# Mutating a nanobody against an NTF2 family protein

The target was a nuclear transport factor 2 family protein from *Nonomuraea typhae*.

Target sequence: MTTDNLSIVQQALAALVQTGDVDALAPLLTEDFVHHRPDASATKTEWLDAVRAALKHIDGMQVEVQHVLASGDHVVMHSRRWLPGAEPGIVVVDVWRFDEGRIAEAWEIIEPVSRAAEHLSWWDIR

Starting nanobody, numbered sequentially along the chain: EVQLVESGGGLVQAGGSLRLSCVASGISVEKYAMAWYRQPPGNERDWVATIAGNIIMRADSVKGRFTVSRDNAKNTLYLQMNSLEPEDTATYYCWDFKNKIWGQGTLVTVSS

Modelled complex:
Amino acid sequence: MTTDNLSIVQQALAALVQTGDVDALAPLLTEDFVHHRPDASATKTEWLDAVRAALKHIDGMQVEVQHVLASGDHVVMHSRRWLPGAEPGIVVVDVWRFDEGRIAEAWEIIEPVSRAAEHLSWWDIR
Amino acid sequence: EVQLVESGGGLVQAGGSLRLSCVASGISVEKYAMAWYRQPPGNERDWVATIAGNIIMRADSVKGRFTVSRDNAKNTLYLQMNSLEPEDTATYYCWDFKNKIWGQGTLVTVSS
């Protein structure tokens, strides 16, 4: 039975959202896993510690998956996420690269919805 | 002893609708992630949709046409399939991520 990369993403999401069990996430990652944000990167240990800390604050977070696409050894997920009563929340794009059935590298791009219009000034469009 | 029993498959004309059911025993559909997969004739199993807590994910090929839901009181997972196309012809399976158990499947045939 071949395990596809989408199934692994779904297992990781289930572990975090339903149980908050970060220890269940660790075996799904390679030992040399690296997580990237535009401004920083984290090792496996650093990233898992950050996730554990964040779970204390995101209880009840809603996630609406807009797109999930798999191609080769990559999976891309586009989602909206928010806490009830603290809308409009964020838009997130996650890109995961897999190595033999485990997540080896991840990129996370987050855009806060309330600040999205501020990016128009980059193009000097007024 | 976890069991998943799919039902609701059958023959339907293109453009029609069908609702599949997956009755679970030995596992809570409310507490654990569940998914629908389908296996077209002569092909590998393809992911269709997952429900995990308040998160629903659907394959892009079925987005807008298929809806996943559950009835916690009946411990039943549903797949509402609308605007069916011949390429939706497949055996549809329920999947339990916790115990890694498949149901027996229910055949959906969409005629043109």

All structures and binding outcomes here were computed, with no affinity measurements behind them.

## Mutant 1

In the binder's CDR2, glycine 53 went to glutamate and isoleucine 55 to valine. Gly53 had made no steady contact, while Ile55 had packed against target Val17 and Val63. In silico, the pair lowered affinity, so the starting nanobody remained the working design. No reliable bound pose emerged; shortening Ile55 may have cost hydrophobic contact.

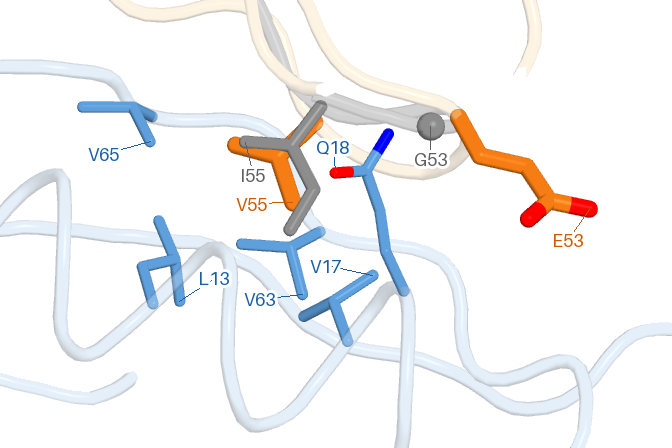
Glycine 53 to glutamate and isoleucine 55 to valine are laid onto the earlier pose, with old side chains gray, new ones orange, and target residues including Val17 and Val63 blue. In every panel, a dashed line is a polar contact in that particular model; a bond that most other predictions lack is treated as absent in the text.

## Mutant 2

Glycine 53 to leucine came with asparagine 54 to serine. Asn54 had hydrogen-bonded to the backbone of target Met61 and rested against target Gln62. For predicted binding, the combination was detrimental, and it was dropped. The pose was uncertain, and either mutation could have been responsible.

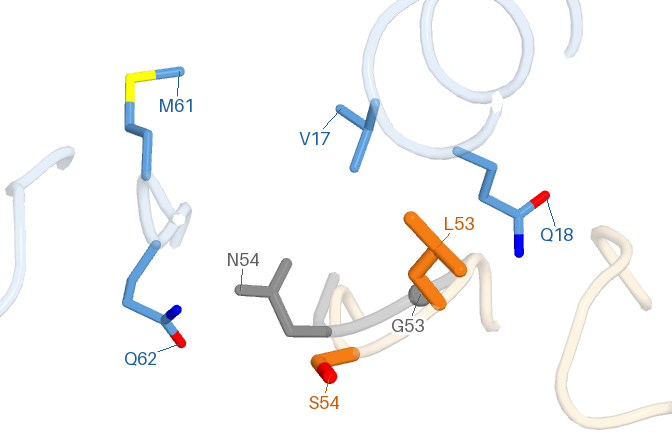
Glycine 53 to leucine and asparagine 54 to serine are laid onto the earlier pose near target Val17, Met61 and Gln62.

## Mutant 3

Asparagine 54 to tryptophan altered only the residue facing target Met61 and Gln62. Expected binding was weaker than the working design's, which stayed in place. There was no dependable pose, but the large indole may have fitted poorly where the small amide had bonded.

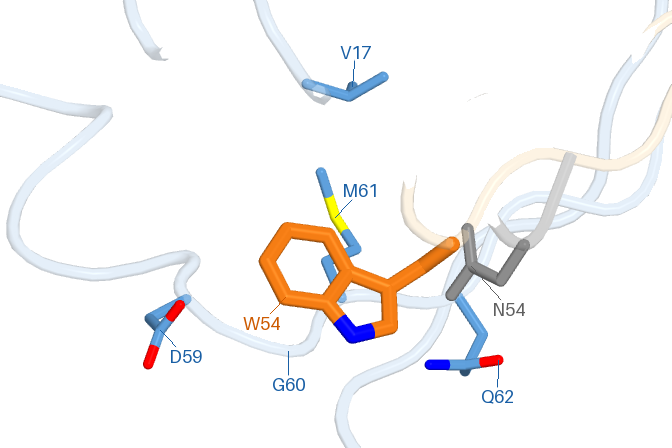
Asparagine 54 to tryptophan is shown near target Gly60, Met61 and Gln62.

## Mutant 4

In CDR3, phenylalanine 97 to serine removed a ring that had lain against target Gln10 and Gln11. Computed affinity hardly changed, and the mutation was not kept. Ser97 made no steady contact and binder Ala52 left target Ala14, while binder Tyr37 and Thr50 gained packing against target Thr3 and Gln10, respectively. Those gains may have offset the losses.

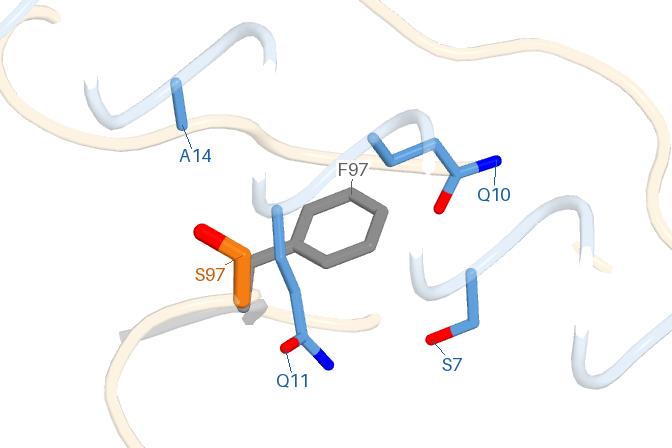
Phenylalanine 97 to serine is shown near target Gln10 and Gln11.

## Mutant 5

Isoleucine 55 to tyrosine and phenylalanine 97 to leucine changed the residues facing the target's Val17/Val63 patch and Gln10/Gln11 pair, respectively. As far as modelled binding went, this was detrimental, and neither was retained. No pose could be trusted. Since position 97 had tolerated losing its ring, the bulky Tyr55 was the likelier cause.

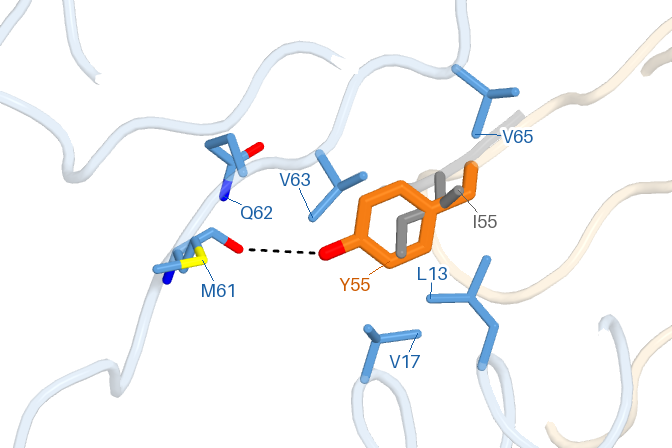
Isoleucine 55 to tyrosine is shown near target Val17 and Val63.

## Mutant 6

Isoleucine 56 to proline accompanied phenylalanine 97 to tyrosine. Ile56 had only grazed target Val65, and Phe97 had covered the two target glutamines. This mutant was expected to bind more weakly than the working design and was discarded. Its placement was unresolved, though proline, which lacks a backbone NH, could have distorted CDR2.

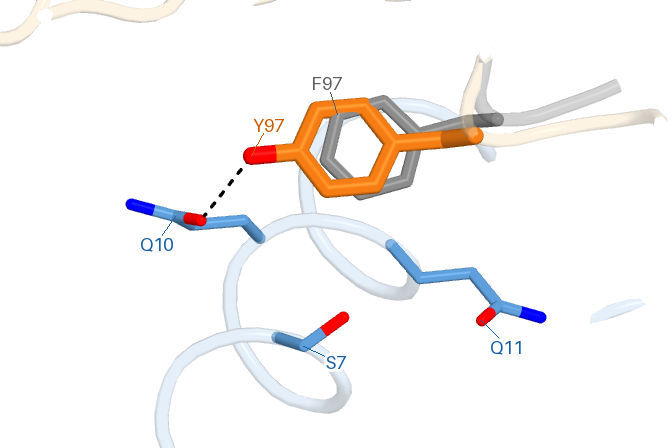
Phenylalanine 97 to tyrosine is shown near target Ser7, Gln10 and Gln11.

## Mutant 7

Phenylalanine 97 to isoleucine swapped the ring on target Gln10 and Gln11 for a branched chain. In silico, affinity stayed about the same, and Phe97 remained. Ile97 packed against both glutamines, and the backbone of binder Glu30 gained a hydrogen bond to target Gln18. Aromaticity seemed unnecessary here.

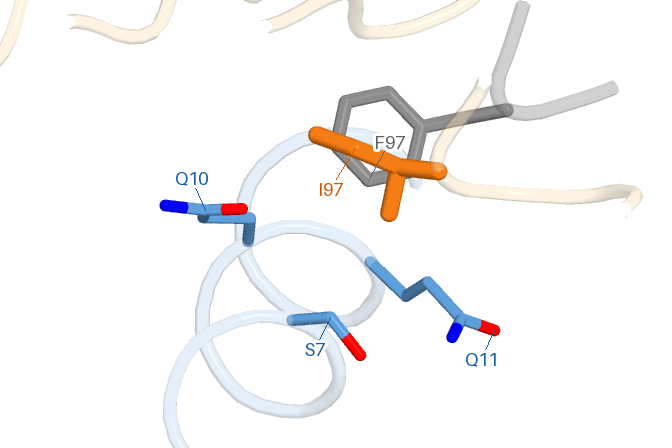
Phenylalanine 97 to isoleucine is shown near target Gln10 and Gln11.

## Mutant 8

Lysine 31 to arginine, in CDR1, came with alanine 52 to tryptophan, in CDR2. Lys31 had brushed target Gln18, and Ala52 had sat against target Ala14. The predicted effect on binding was detrimental, and both were dropped. No convincing complex formed, perhaps because tryptophan was too large so close to the target helix.

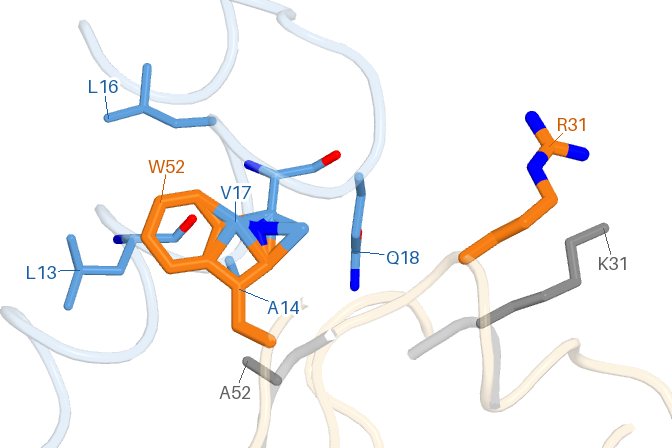
Lysine 31 to arginine and alanine 52 to tryptophan are shown near target Ala14, Val17 and Gln18.

## Mutant 9

Alanine 52 to valine enlarged the side chain facing target Ala14. Binding was expected to be stronger than the working design's, and Val52 was carried forward. It packed against target Leu13 and Val17, although binder Asn54 lost its hydrogen bond to the target Met61 backbone. Two extra methyl groups probably sufficed to reach the helix's hydrophobic face without crowding it.

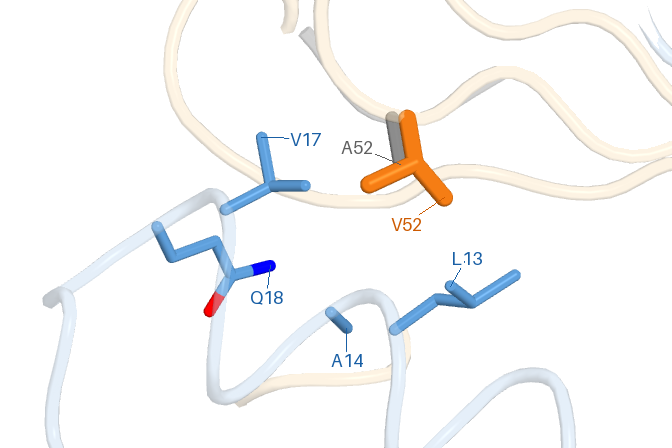
Alanine 52 to valine is shown near target Leu13, Ala14 and Val17.

## Mutant 10

Isoleucine 56 and methionine 57 both went to phenylalanine. Ile56 had skimmed target Val65, whereas Met57 had nestled among target Gln10, Leu13 and Val65. In silico, affinity fell sharply, and the working design stood. The pose was unreliable; a rigid ring may have been unable to follow methionine's flexible path.

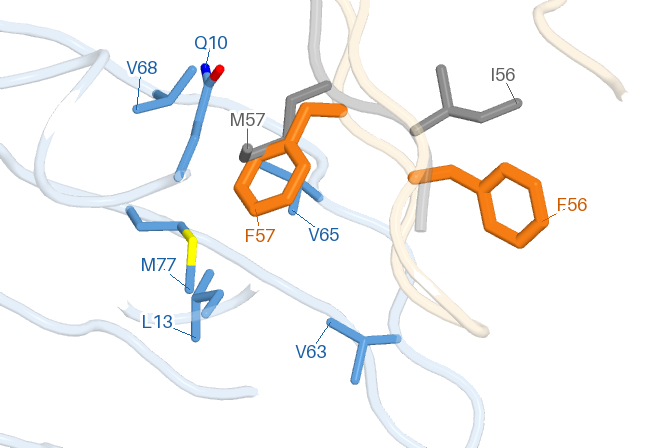
Isoleucine 56 and methionine 57 to phenylalanine are shown near target Gln10, Leu13 and Val65.

## Mutant 11

Glycine 53 and isoleucine 55 both went to glutamine. In the working design, Gly53 lightly touched target Val17 and Ile55 packed against target Val63. For predicted binding, the pair was strongly detrimental and was rejected. No clear pose emerged, but a polar amide at 55 would plausibly suit the target's valines poorly.

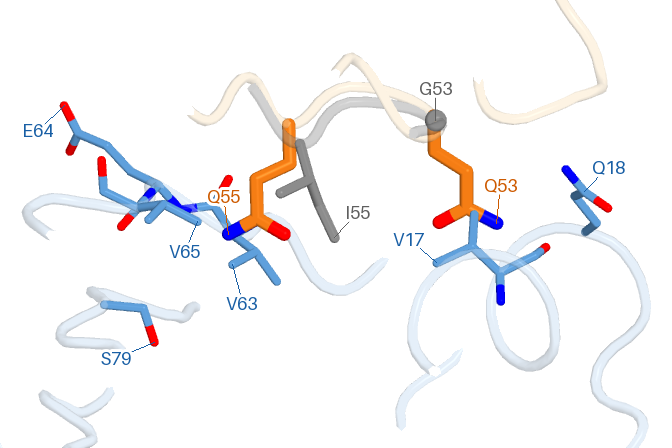
Glycine 53 and isoleucine 55 to glutamine are laid onto the earlier pose near target Val17 and Val63.

## Mutant 12

Isoleucine 55 to tyrosine and isoleucine 56 to leucine changed the residues resting on target Val63 and grazing target Val65, respectively. Expected binding was far weaker than the working design's, so neither was kept. The complex could not be placed reliably. Tyr55 again looked too bulky, although it had not been tested alone.

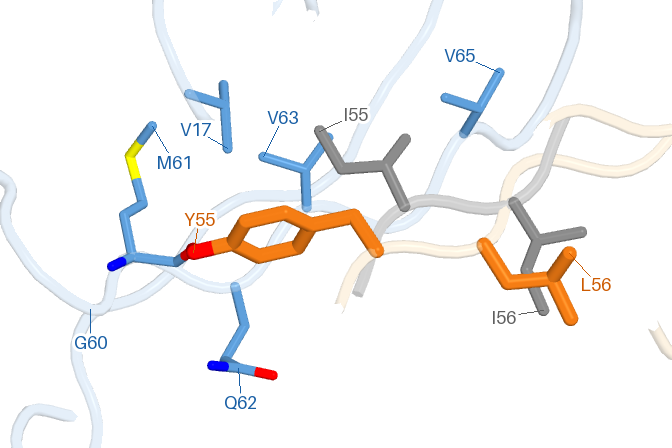
Isoleucine 55 to tyrosine and isoleucine 56 to leucine are shown near target Val63 and Val65.

## Mutant 13

Isoleucine 55 to glycine was paired with lysine 100 to alanine, in CDR3. Ile55 had leaned on target Val63, while Lys100 had scarcely reached target Gln11. Computed affinity dropped steeply, and the mutant was set aside. With no trustworthy pose, the simplest inference was that glycine removed hydrophobic packing and loosened CDR2.

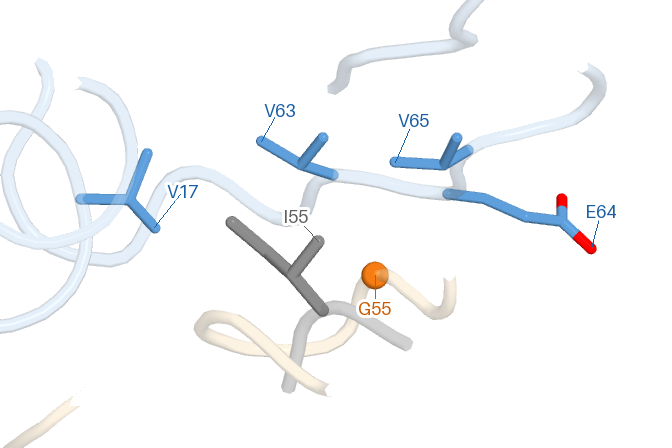
Isoleucine 55 to glycine is shown near target Val17, Val63 and Val65.

## Mutant 14

Alanine 33 to valine, in CDR1, came with phenylalanine 97 to tyrosine. Ala33 had contacted target Ala14, and Phe97 target Gln10 and Gln11. As far as modelled binding went, the pair was detrimental and was dropped. The pose was uncertain. Val33 may have crowded the helix, but Tyr97 had also appeared in an earlier losing pair.

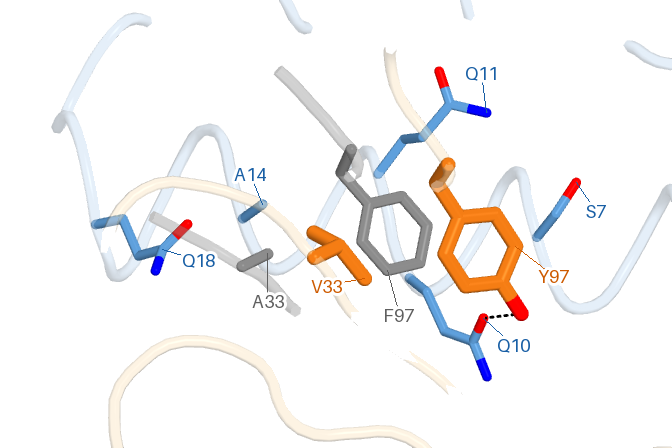
Alanine 33 to valine and phenylalanine 97 to tyrosine are shown near target Gln10, Gln11 and Ala14.

## Mutant 15

Threonine 50 to phenylalanine, in CDR2, came with lysine 98 to tyrosine, in CDR3. Thr50 had hydrogen-bonded to and packed against target Gln10; Lys98 had no steady contact. Expected binding was far stronger than the working design's, and both mutations were carried forward.

Phe50 packed against target Gln10 and Leu13, while Tyr98 only brushed target Gln18. Binder Met57 gave up both of Phe50's partners, and binder Trp47 left Gln10. The binder's Ala33 backbone gained a hydrogen bond to target Gln18, and its Asn54 again engaged target Met61 and Gln62. The new ring probably covered the helix more fully, though neither mutation's contribution was isolated.

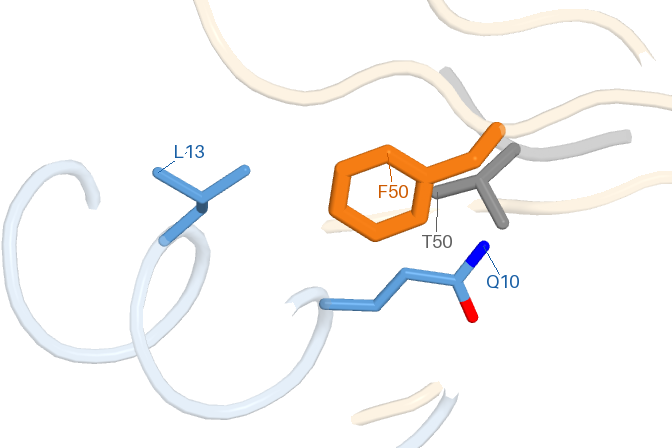
Threonine 50 to phenylalanine is shown near target Gln10 and Leu13.

## Mutant 16

Glycine 53 to aspartate accompanied asparagine 54 to histidine. Gly53 had grazed target Val17. Asn54 had bonded to the target Met61 backbone, packed against target Gln62 and shared a main-chain hydrogen bond with target Val63. In silico, affinity rose, and this became the working design.

Asp53 still only grazed Val17, whereas His54 packed against Gln62 and Val63 and hydrogen-bonded to the Val63 backbone. Binder Met57 gained contact with target Val68, while binder Val52 and Lys63 lost packing against target Ala14 and Gln66, respectively. A compact polar ring may have suited this strand edge, though Asp53 could also have contributed.

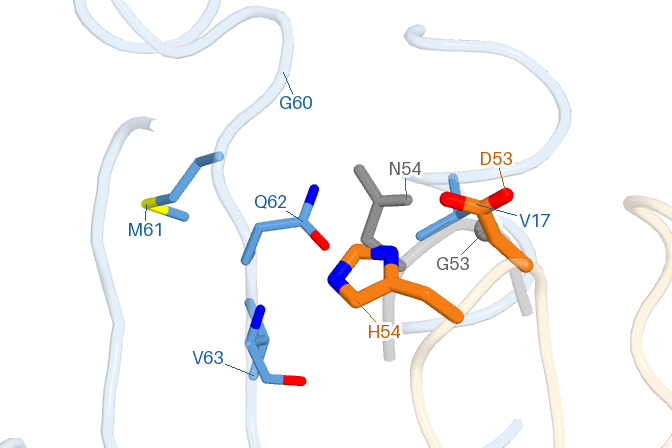
Glycine 53 to aspartate and asparagine 54 to histidine are shown near target Val17, Gln62 and Val63.

## Mutant 17

Phenylalanine 50 went to serine and histidine 54 to glycine. Phe50 had covered target Gln10 and Leu13, and His54 had engaged target Gln62 and Val63. For predicted binding, this was severely detrimental, and it was discarded. No reliable pose remained, plausibly because packing against both helix and strand was removed at once.

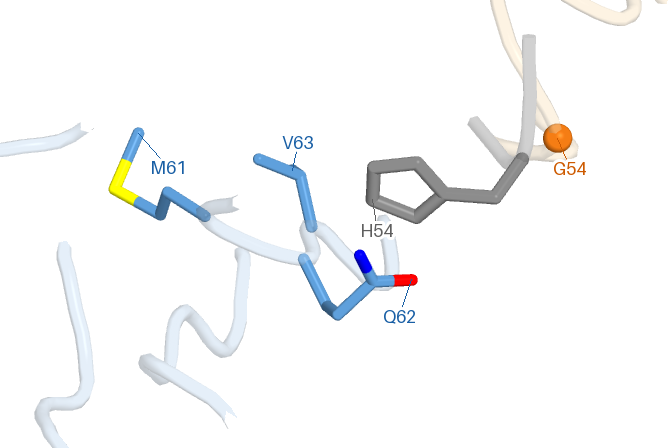
Histidine 54 to glycine is shown near target Met61, Gln62 and Val63.

## The final design and what the target wants

Mutant 16 was the best overall, carrying Phe50, Val52, Asp53, His54 and Tyr98. It was predicted to bind far better than the starting nanobody, with moderate confidence in its interface.

Final sequence: EVQLVESGGGLVQAGGSLRLSCVASGISVEKYAMAWYRQPPGNERDWVAFIVDHIIMRADSVKGRFTVSRDNAKNTLYLQMNSLEPEDTATYYCWDFYNKIWGQGTLVTVSS

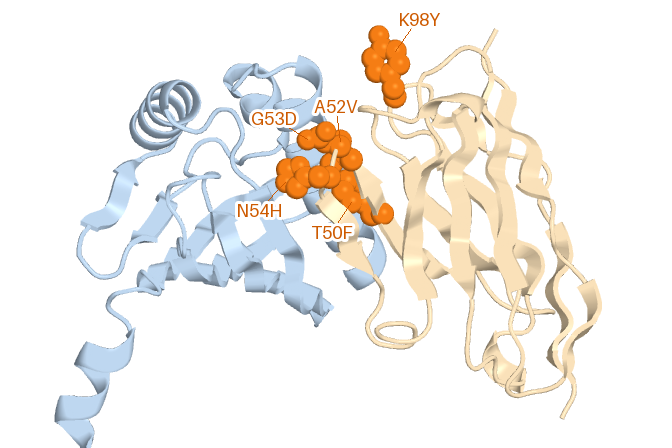
The final complex shows the target in pale blue, the binder in pale orange, and side chains differing from the start as orange spheres.

The predictions favored a binder whose CDR2 spanned the target's helix and neighboring strand. That meant an aromatic ring at 50 over target Gln10 and Leu13, a small branched hydrophobe at 52 against target Leu13 and Val17, and a medium-sized hydrogen-bonding residue at 54 beside target Gln62 and Val63. They also favored keeping Ile55 against target Leu13 and Val63, and flexible Met57 against target Val65 and Val68.

Around that core, binder Ala33 met target Ala14 and Gln18, framework Trp47 packed against target Leu6 and Val68, and framework Lys63 hydrogen-bonded to target His67 and the Gln66 backbone. Binder position 97 tolerated serine or isoleucine.

The predictions argued against tryptophan at 54 and, from paired mutations only, against tryptophan at 52, phenylalanine at 57, stripping down 50 and 54 together, and every replacement tried for Ile55 or Ile56.